Substitutions in a nanobody designed against a RelE/ParE family toxin

The starting design was a 121-residue nanobody set against a helical face of a RelE/ParE family toxin from Campylobacter ureolyticus. All structures and outcomes came from computational prediction, and none was confirmed by experiment.

Target sequence: MIIYSSRFYKELENITAFILKDSQQRALKFSDELFLKIENIPNHPLAYPEYKDNEFIRKLIYKKYVIPFEILKDDIYILGIFKNNLWSK

Starting design: QVQLQESGGGLVQAGGSLRLSCAASGTFFISLSMGWYRQAPGKEREFVAAIIIGDFKLYADSVKGRFTISRDNAKNTVYLQMNSLKPEDTAVYYCAVYEITLGTGGLEYYWGQGTQVTVSS

The two are predicted to dock like this:
Amino acid sequence: MIIYSSRFYKELENITAFILKDSQQRALKFSDELFLKIENIPNHPLAYPEYKDNEFIRKLIYKKYVIPFEILKDDIYILGIFKNNLWSK
Amino acid sequence: QVQLQESGGGLVQAGGSLRLSCAASGTFFISLSMGWYRQAPGKEREFVAAIIIGDFKLYADSVKGRFTISRDNAKNTVYLQMNSLKPEDTAVYYCAVYEITLGTGGLEYYWGQGTQVTVSS
């Protein structure tokens, strides 16, 4: 099961609000493609690279954005979304 | 192939509320991504709100805090709750369903017929 953190939603809201100022079409496409890629994580969760030195956090990369996540039993916890080098747990 | 039926428009005083509904039918393109656009006379159609996979919602700046989009997946119906209405909200409101074409990443829109919202001062 995929569980989205409140931090992820807040960060995504900020990103999409920025894109929306330029193009609603790009904001919608970005959001749909992102969620489709996240929904694919459970198919092969261990195929995703580890985030930095943390063996418990993996990452999905979509365009310029990094989406850290962790696997807890049968659940995938989506921790956030950010451009390179600015995320800390 | 997708049929969209909007309802709930009408005439309302400034400060009032309306709730728009959009029922989607058809089997090929009922997606998790639906939205609302509006068009005032002589103006371009503009984005209002959308609801996508994971119940994530996007709002135009002009309606944030006043409008709420929601969805009943069992009925393939999306709703737009419009509160604190202003005369500048007067427009034809269009429901839209959109999908991403696999492989190309293209975005295809399917539009309803529109429902008139008129806000009097």

Numbering ran sequentially along each chain. The binder's CDR2 placed Ile52, Ile53 and Phe56 around target Phe35, while Ser33 of CDR1 hydrogen bonded to target Asp32. CDR3 covered the target from Gln25 to Glu33, and framework Phe47 rested on target Leu20 and Gln24. Each variant was built from, and compared with, the best design so far, called the template.

With leucine in place of Tyr98 in CDR3, the design was expected to bind about as strongly as before, and the template stayed. Both side chains lay against target Leu28, suggesting that either supplied enough nonpolar surface for that contact.

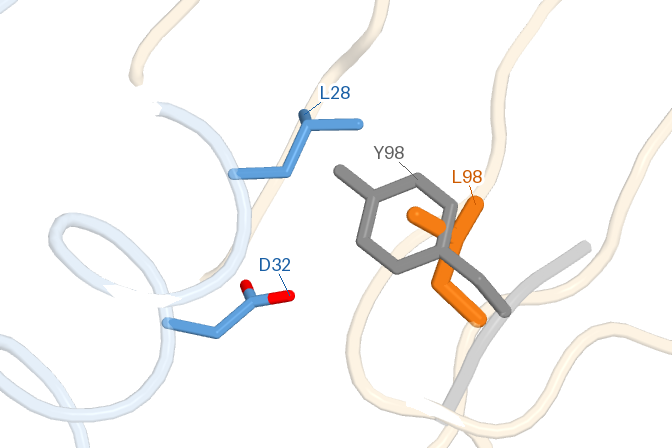
Leucine (orange) in place of binder Tyr98 (gray), with target Leu28 and Asp32 (blue). Each close-up shows one of several predicted models, with close polar atoms joined by dashes; the description keeps to bonds found in a majority of the models.

A CDR2 variant combined histidine in place of Ile53, glycine in place of Asp55 and isoleucine in place of Leu58. It was expected to be a stronger binder and became the template. His53 kept the contacts with target Phe35 and Leu36 and also reached Glu39, a plausible partner for its polar ring. Binder position 55 had no steady contact before or after. Ile58 brushed the target where leucine had pressed on target Thr16 and Ala27, and the backbone of binder Gly54 lost its hydrogen bond to target Tyr9. No single substitution could be credited.

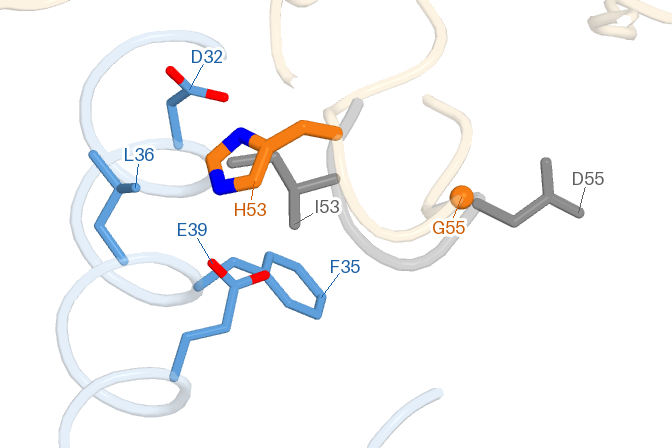
Histidine and glycine in place of binder Ile53 and Asp55, with target Asp32, Phe35, Leu36 and Glu39.

Tryptophan in place of Tyr98 was expected to make a stronger binder and was carried forward. It still covered target Leu28 and added a hydrogen bond to Asp32. Nearby CDR3 residues gained contacts with target Lys29 and Leu36, although binder His53 drew away from target Phe35. The indole probably suited this site by pairing a broad nonpolar face with a well-placed NH donor.

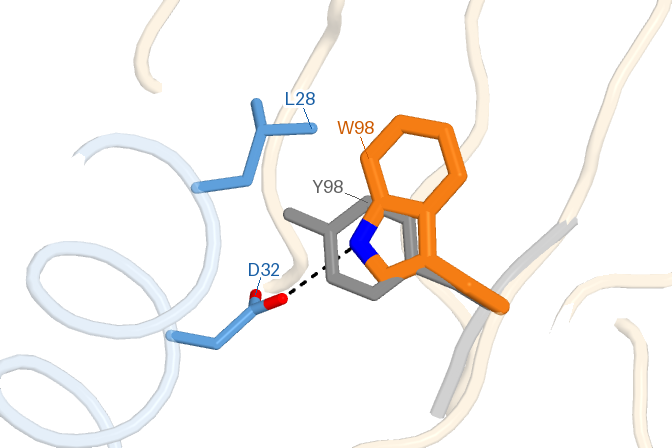
Tryptophan in place of binder Tyr98, with target Leu28 and Asp32.

Histidine in place of Leu102 in CDR3 left expected binding about level and was not kept. Leucine had leaned on target Glu33, whereas histidine found no steady partner, so that contact appeared dispensable.

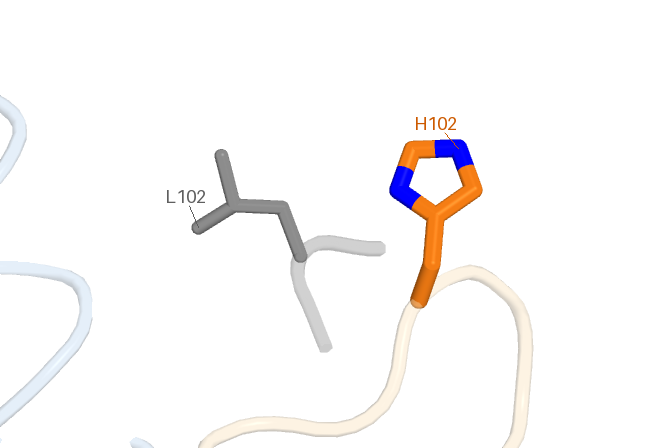
Histidine in place of binder Leu102, with the old binder laid onto the new pose.

The variant with alanine in place of Ser33 was expected to be a weaker binder, and serine stayed. Removing the hydroxyl removed the hydrogen bond to target Asp32, a likely cause of the decline. CDR3 also lost contacts with target Lys29, Glu33 and Leu36.

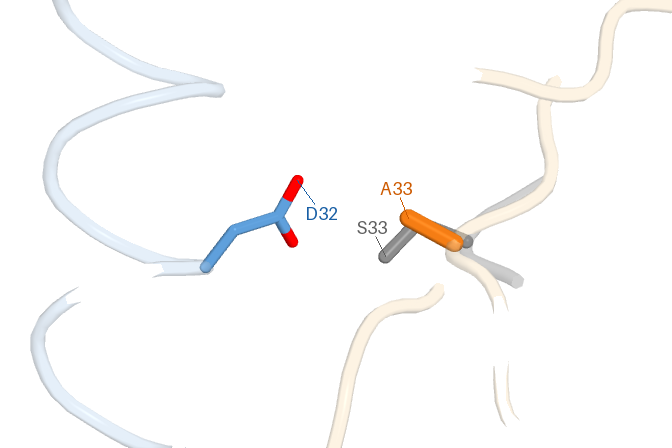
Alanine in place of binder Ser33, with target Asp32.

Phenylalanine in place of Tyr109 in CDR3 was expected to give a comparable binder, leaving the template unchanged. Tyrosine had only grazed target Gln24 and Leu28, and phenylalanine still grazed Leu28. The hydroxyl seemed to contribute little at this edge of the interface.

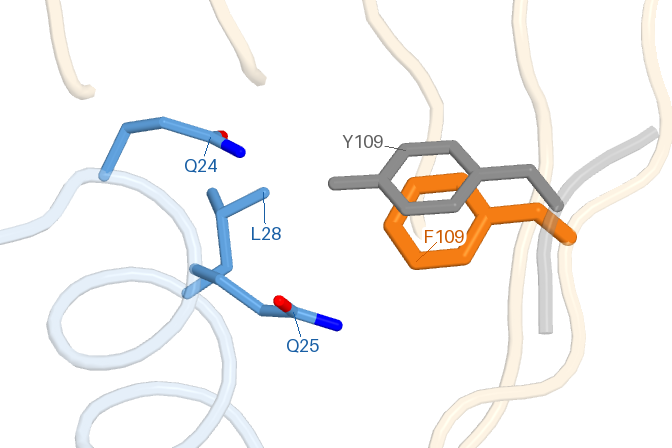
Phenylalanine in place of binder Tyr109, with target Gln24, Gln25 and Leu28.

With threonine in place of His53, the variant was expected to be neither a stronger nor a weaker binder, and histidine remained. Histidine had hydrogen bonded to target Glu39, while the shorter threonine only skimmed Phe35 and Glu39. That bond therefore appeared unnecessary.

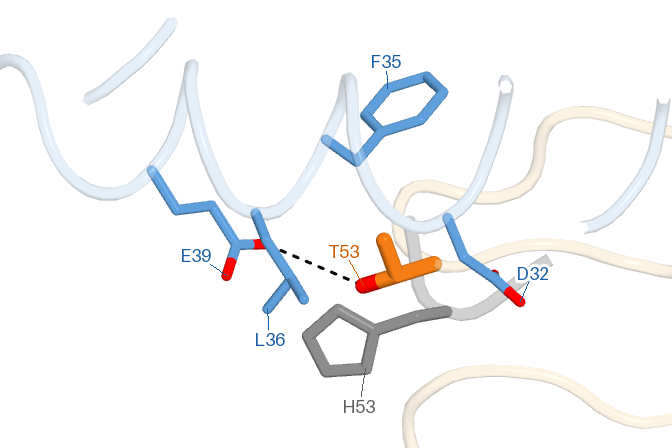
Threonine in place of binder His53, with target Asp32, Phe35, Leu36 and Glu39.

Asparagine in place of Ile52 gave what was expected to be a stronger binder, which became the template. Isoleucine had sat firmly against target Ser31, Asp32 and Phe35, yet asparagine touched them only lightly. Binder His53 gained contact with target Leu36, and binder Phe56 with target Ser31, while CDR3 lost contacts with target Lys29 and Glu33. A polar amide may have been easier to accommodate beside serine and aspartate, but the contacts did not clearly explain the gain.

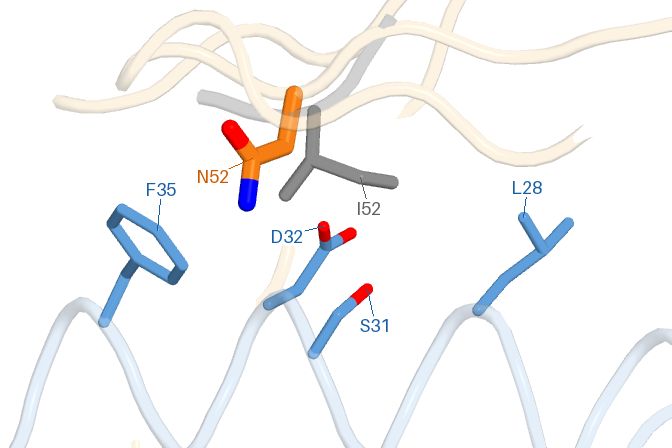
Asparagine in place of binder Ile52, with target Leu28, Ser31, Asp32 and Phe35.

Leucine in place of Ile100 in CDR3 made little difference to expected binding and was not adopted. It retained the contacts with target Asp32 and Glu33 but gave up Lys29, suggesting some tolerance for how this side chain branched.

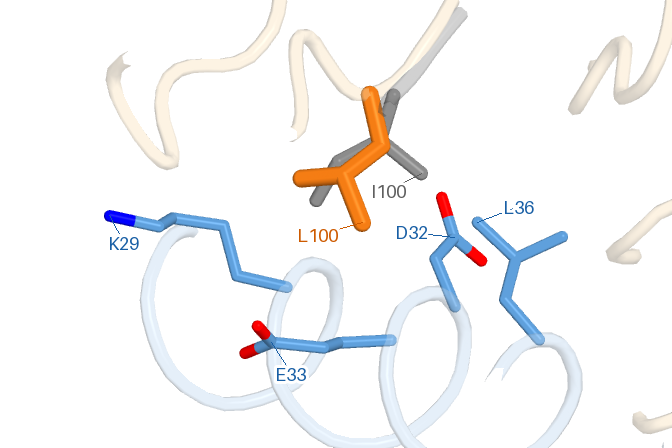
Leucine in place of binder Ile100, with target Lys29, Asp32, Glu33 and Leu36.

Another variant carried leucine in place of Ile58, tryptophan in place of Tyr59 and phenylalanine in place of Leu107. It was expected to be a weaker binder and was set aside. Leu58 added target Ala27 to the existing contacts with Thr16 and Leu28, and Trp59, like tyrosine, scarcely reached target Leu20. Phe107 spread from target Lys29 onto Gln25 and Leu28, and binder Tyr109 gained a hydrogen bond to target Gln25. These broader contacts did not explain the decline, and no substitution could be singled out.

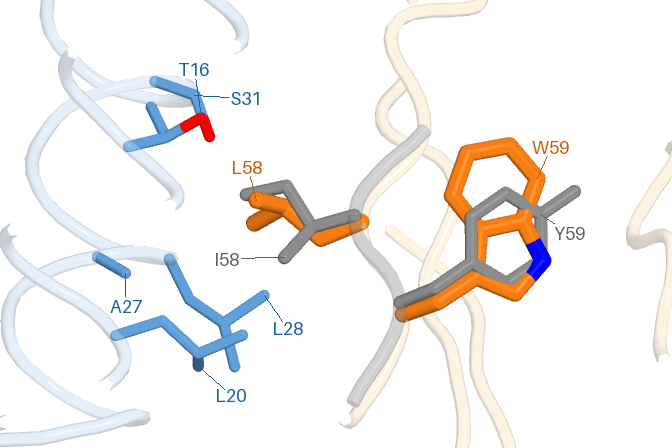
Leucine and tryptophan in place of binder Ile58 and Tyr59, with target Thr16, Leu20, Ala27 and Leu28.

Aspartate in place of Gly54 was expected to make a far weaker binder, so glycine stayed. Glycine had lain just within reach of target Phe35, but the variant could not be placed reliably on the target. The added carboxylate might have crowded that ring or repelled target Glu39, or the loop might have needed glycine's backbone flexibility.

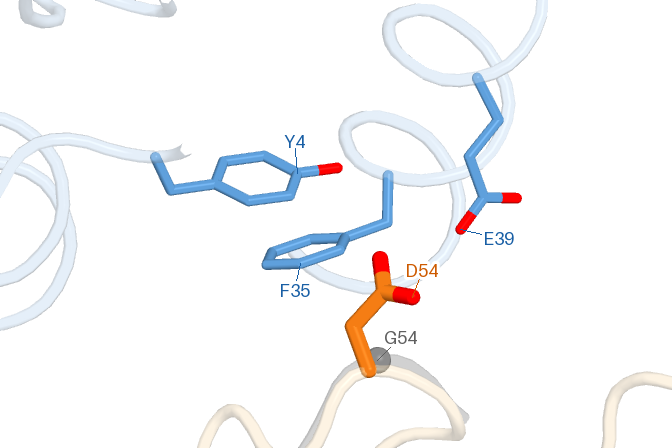
Aspartate in place of binder Gly54, laid onto the earlier pose, with target Tyr4, Phe35 and Glu39.

In CDR3, asparagine in place of Trp98, tryptophan in place of Leu102 and asparagine in place of Leu107 came together. The result was expected to be a much weaker binder and was dropped. Asn98 lost both the contact with target Leu28 and the hydrogen bond to Asp32. Trp102 met target Leu36 more loosely than leucine had, and both Asn107 and the backbone of binder Gly105 let go of target Lys29. New contacts from binder Leu32 and Ala50 apparently did not compensate. The loss of the indole was a plausible contributor, though its share was not isolated.

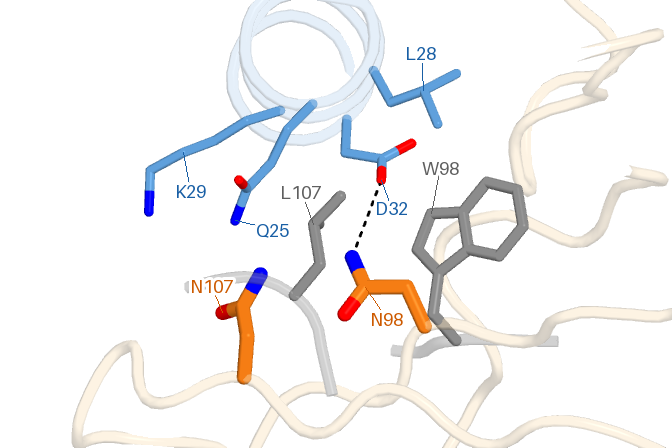
Asparagines in place of binder Trp98 and Leu107, with target Gln25, Leu28, Lys29 and Asp32.

With tyrosine in place of Phe56, a far weaker binder was expected, and the template stood. Phenylalanine had nestled among target Leu12, Glu13, Thr16, Ser31 and Phe35. Tyrosine occupied much the same pocket and added hydrogen bonds to Thr16 and the backbone of Leu12 and Glu13, so the contacts alone did not account for the result. Burying the hydroxyl may have cost more than those bonds returned.

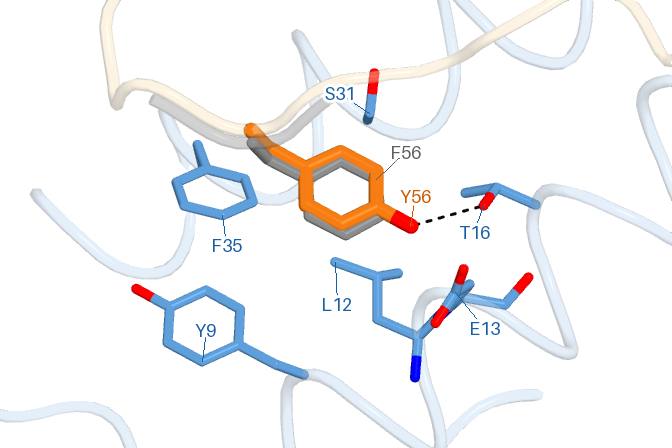
Tyrosine in place of binder Phe56, with target Leu12, Glu13, Thr16 and Phe35.

Serine in place of Phe56 was expected to yield a much weaker binder and was discarded. No dependable bound arrangement emerged. A small polar side chain presumably could not fill the space between target Leu12, Thr16 and Phe35 as the phenyl ring had.

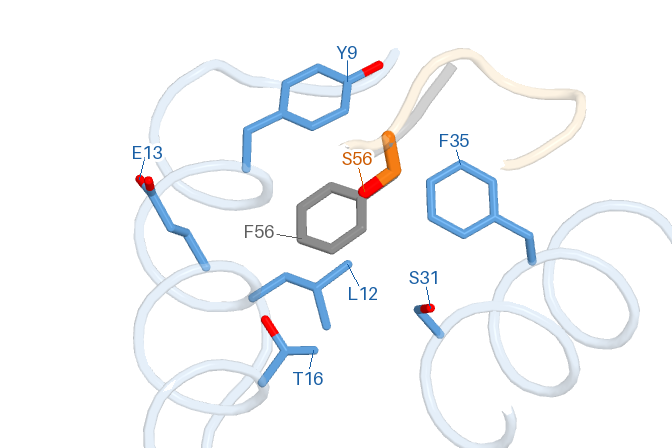
Serine in place of binder Phe56, laid onto the earlier pose, with target Leu12, Glu13, Thr16 and Phe35.

For isoleucine in place of Leu102, expected binding was essentially unchanged, and leucine remained. In this template leucine rested on target Leu36, whereas isoleucine made no lasting contact. As with histidine, the position seemed to matter little.

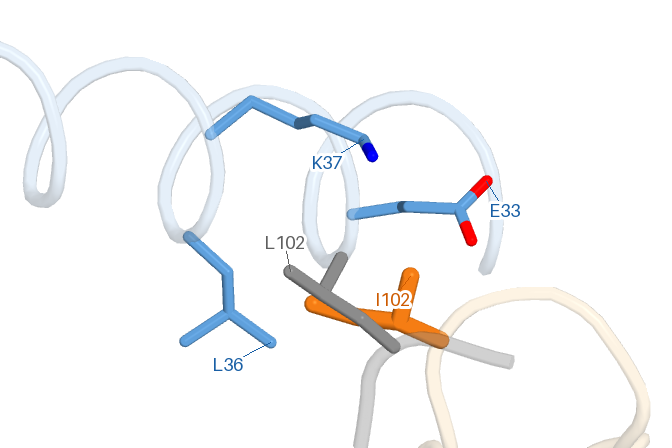
Isoleucine in place of binder Leu102, with target Glu33, Leu36 and Lys37.

The variant with threonine in place of Ile58 was expected to be a far weaker binder and was not retained. Isoleucine had bridged target Thr16 and Leu28, but the variant's position on the target was uncertain. Threonine is similarly branched but smaller and polar, which suggested that nonpolar bulk mattered here.

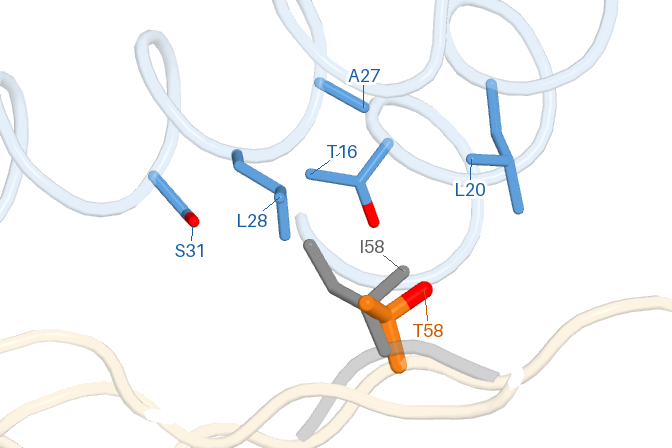
Threonine in place of binder Ile58, laid onto the earlier pose, with target Thr16, Leu20, Ala27 and Leu28.

The best design overall carried Asn52, His53, Gly55, Ile58 and Trp98. It was expected to be a far stronger binder than the starting design, and its interface was predicted with confidence.

Final design: QVQLQESGGGLVQAGGSLRLSCAASGTFFISLSMGWYRQAPGKEREFVAAINHGGFKIYADSVKGRFTISRDNAKNTVYLQMNSLKPEDTAVYYCAVWEITLGTGGLEYYWGQGTQVTVSS

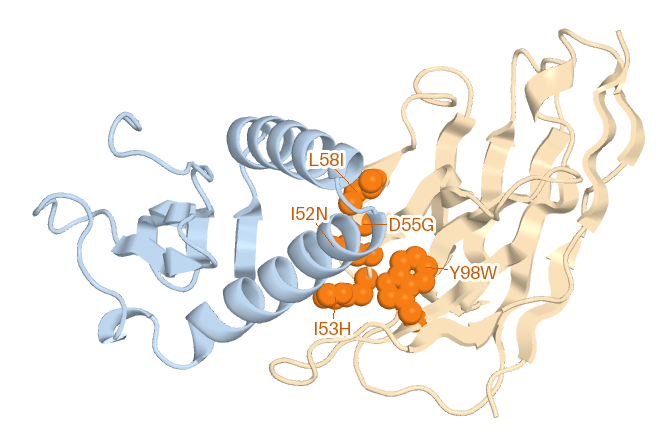
The final complex, with the target pale blue, the binder pale orange and side chains that differ from the start as orange spheres.

Against this target, the predictions favored nonpolar side chains at the center of the CDR2 contact: phenylalanine at binder position 56, between target Leu12, Thr16 and Phe35, and isoleucine at 58, against target Thr16 and Leu28. They also favored hydrogen bond donors for target Asp32, supplied by binder Ser33 and Trp98, with the indole covering target Leu28. In the binder, asparagine was preferred to isoleucine at 52, while positions 53, 100, 102 and 109 tolerated the single substitutions tried. The predictions argued against hydroxyl-bearing side chains at 56 or 58, aspartate in place of Gly54, alanine in place of Ser33, and stripping CDR3 of its hold on target Leu28, Lys29 and Asp32.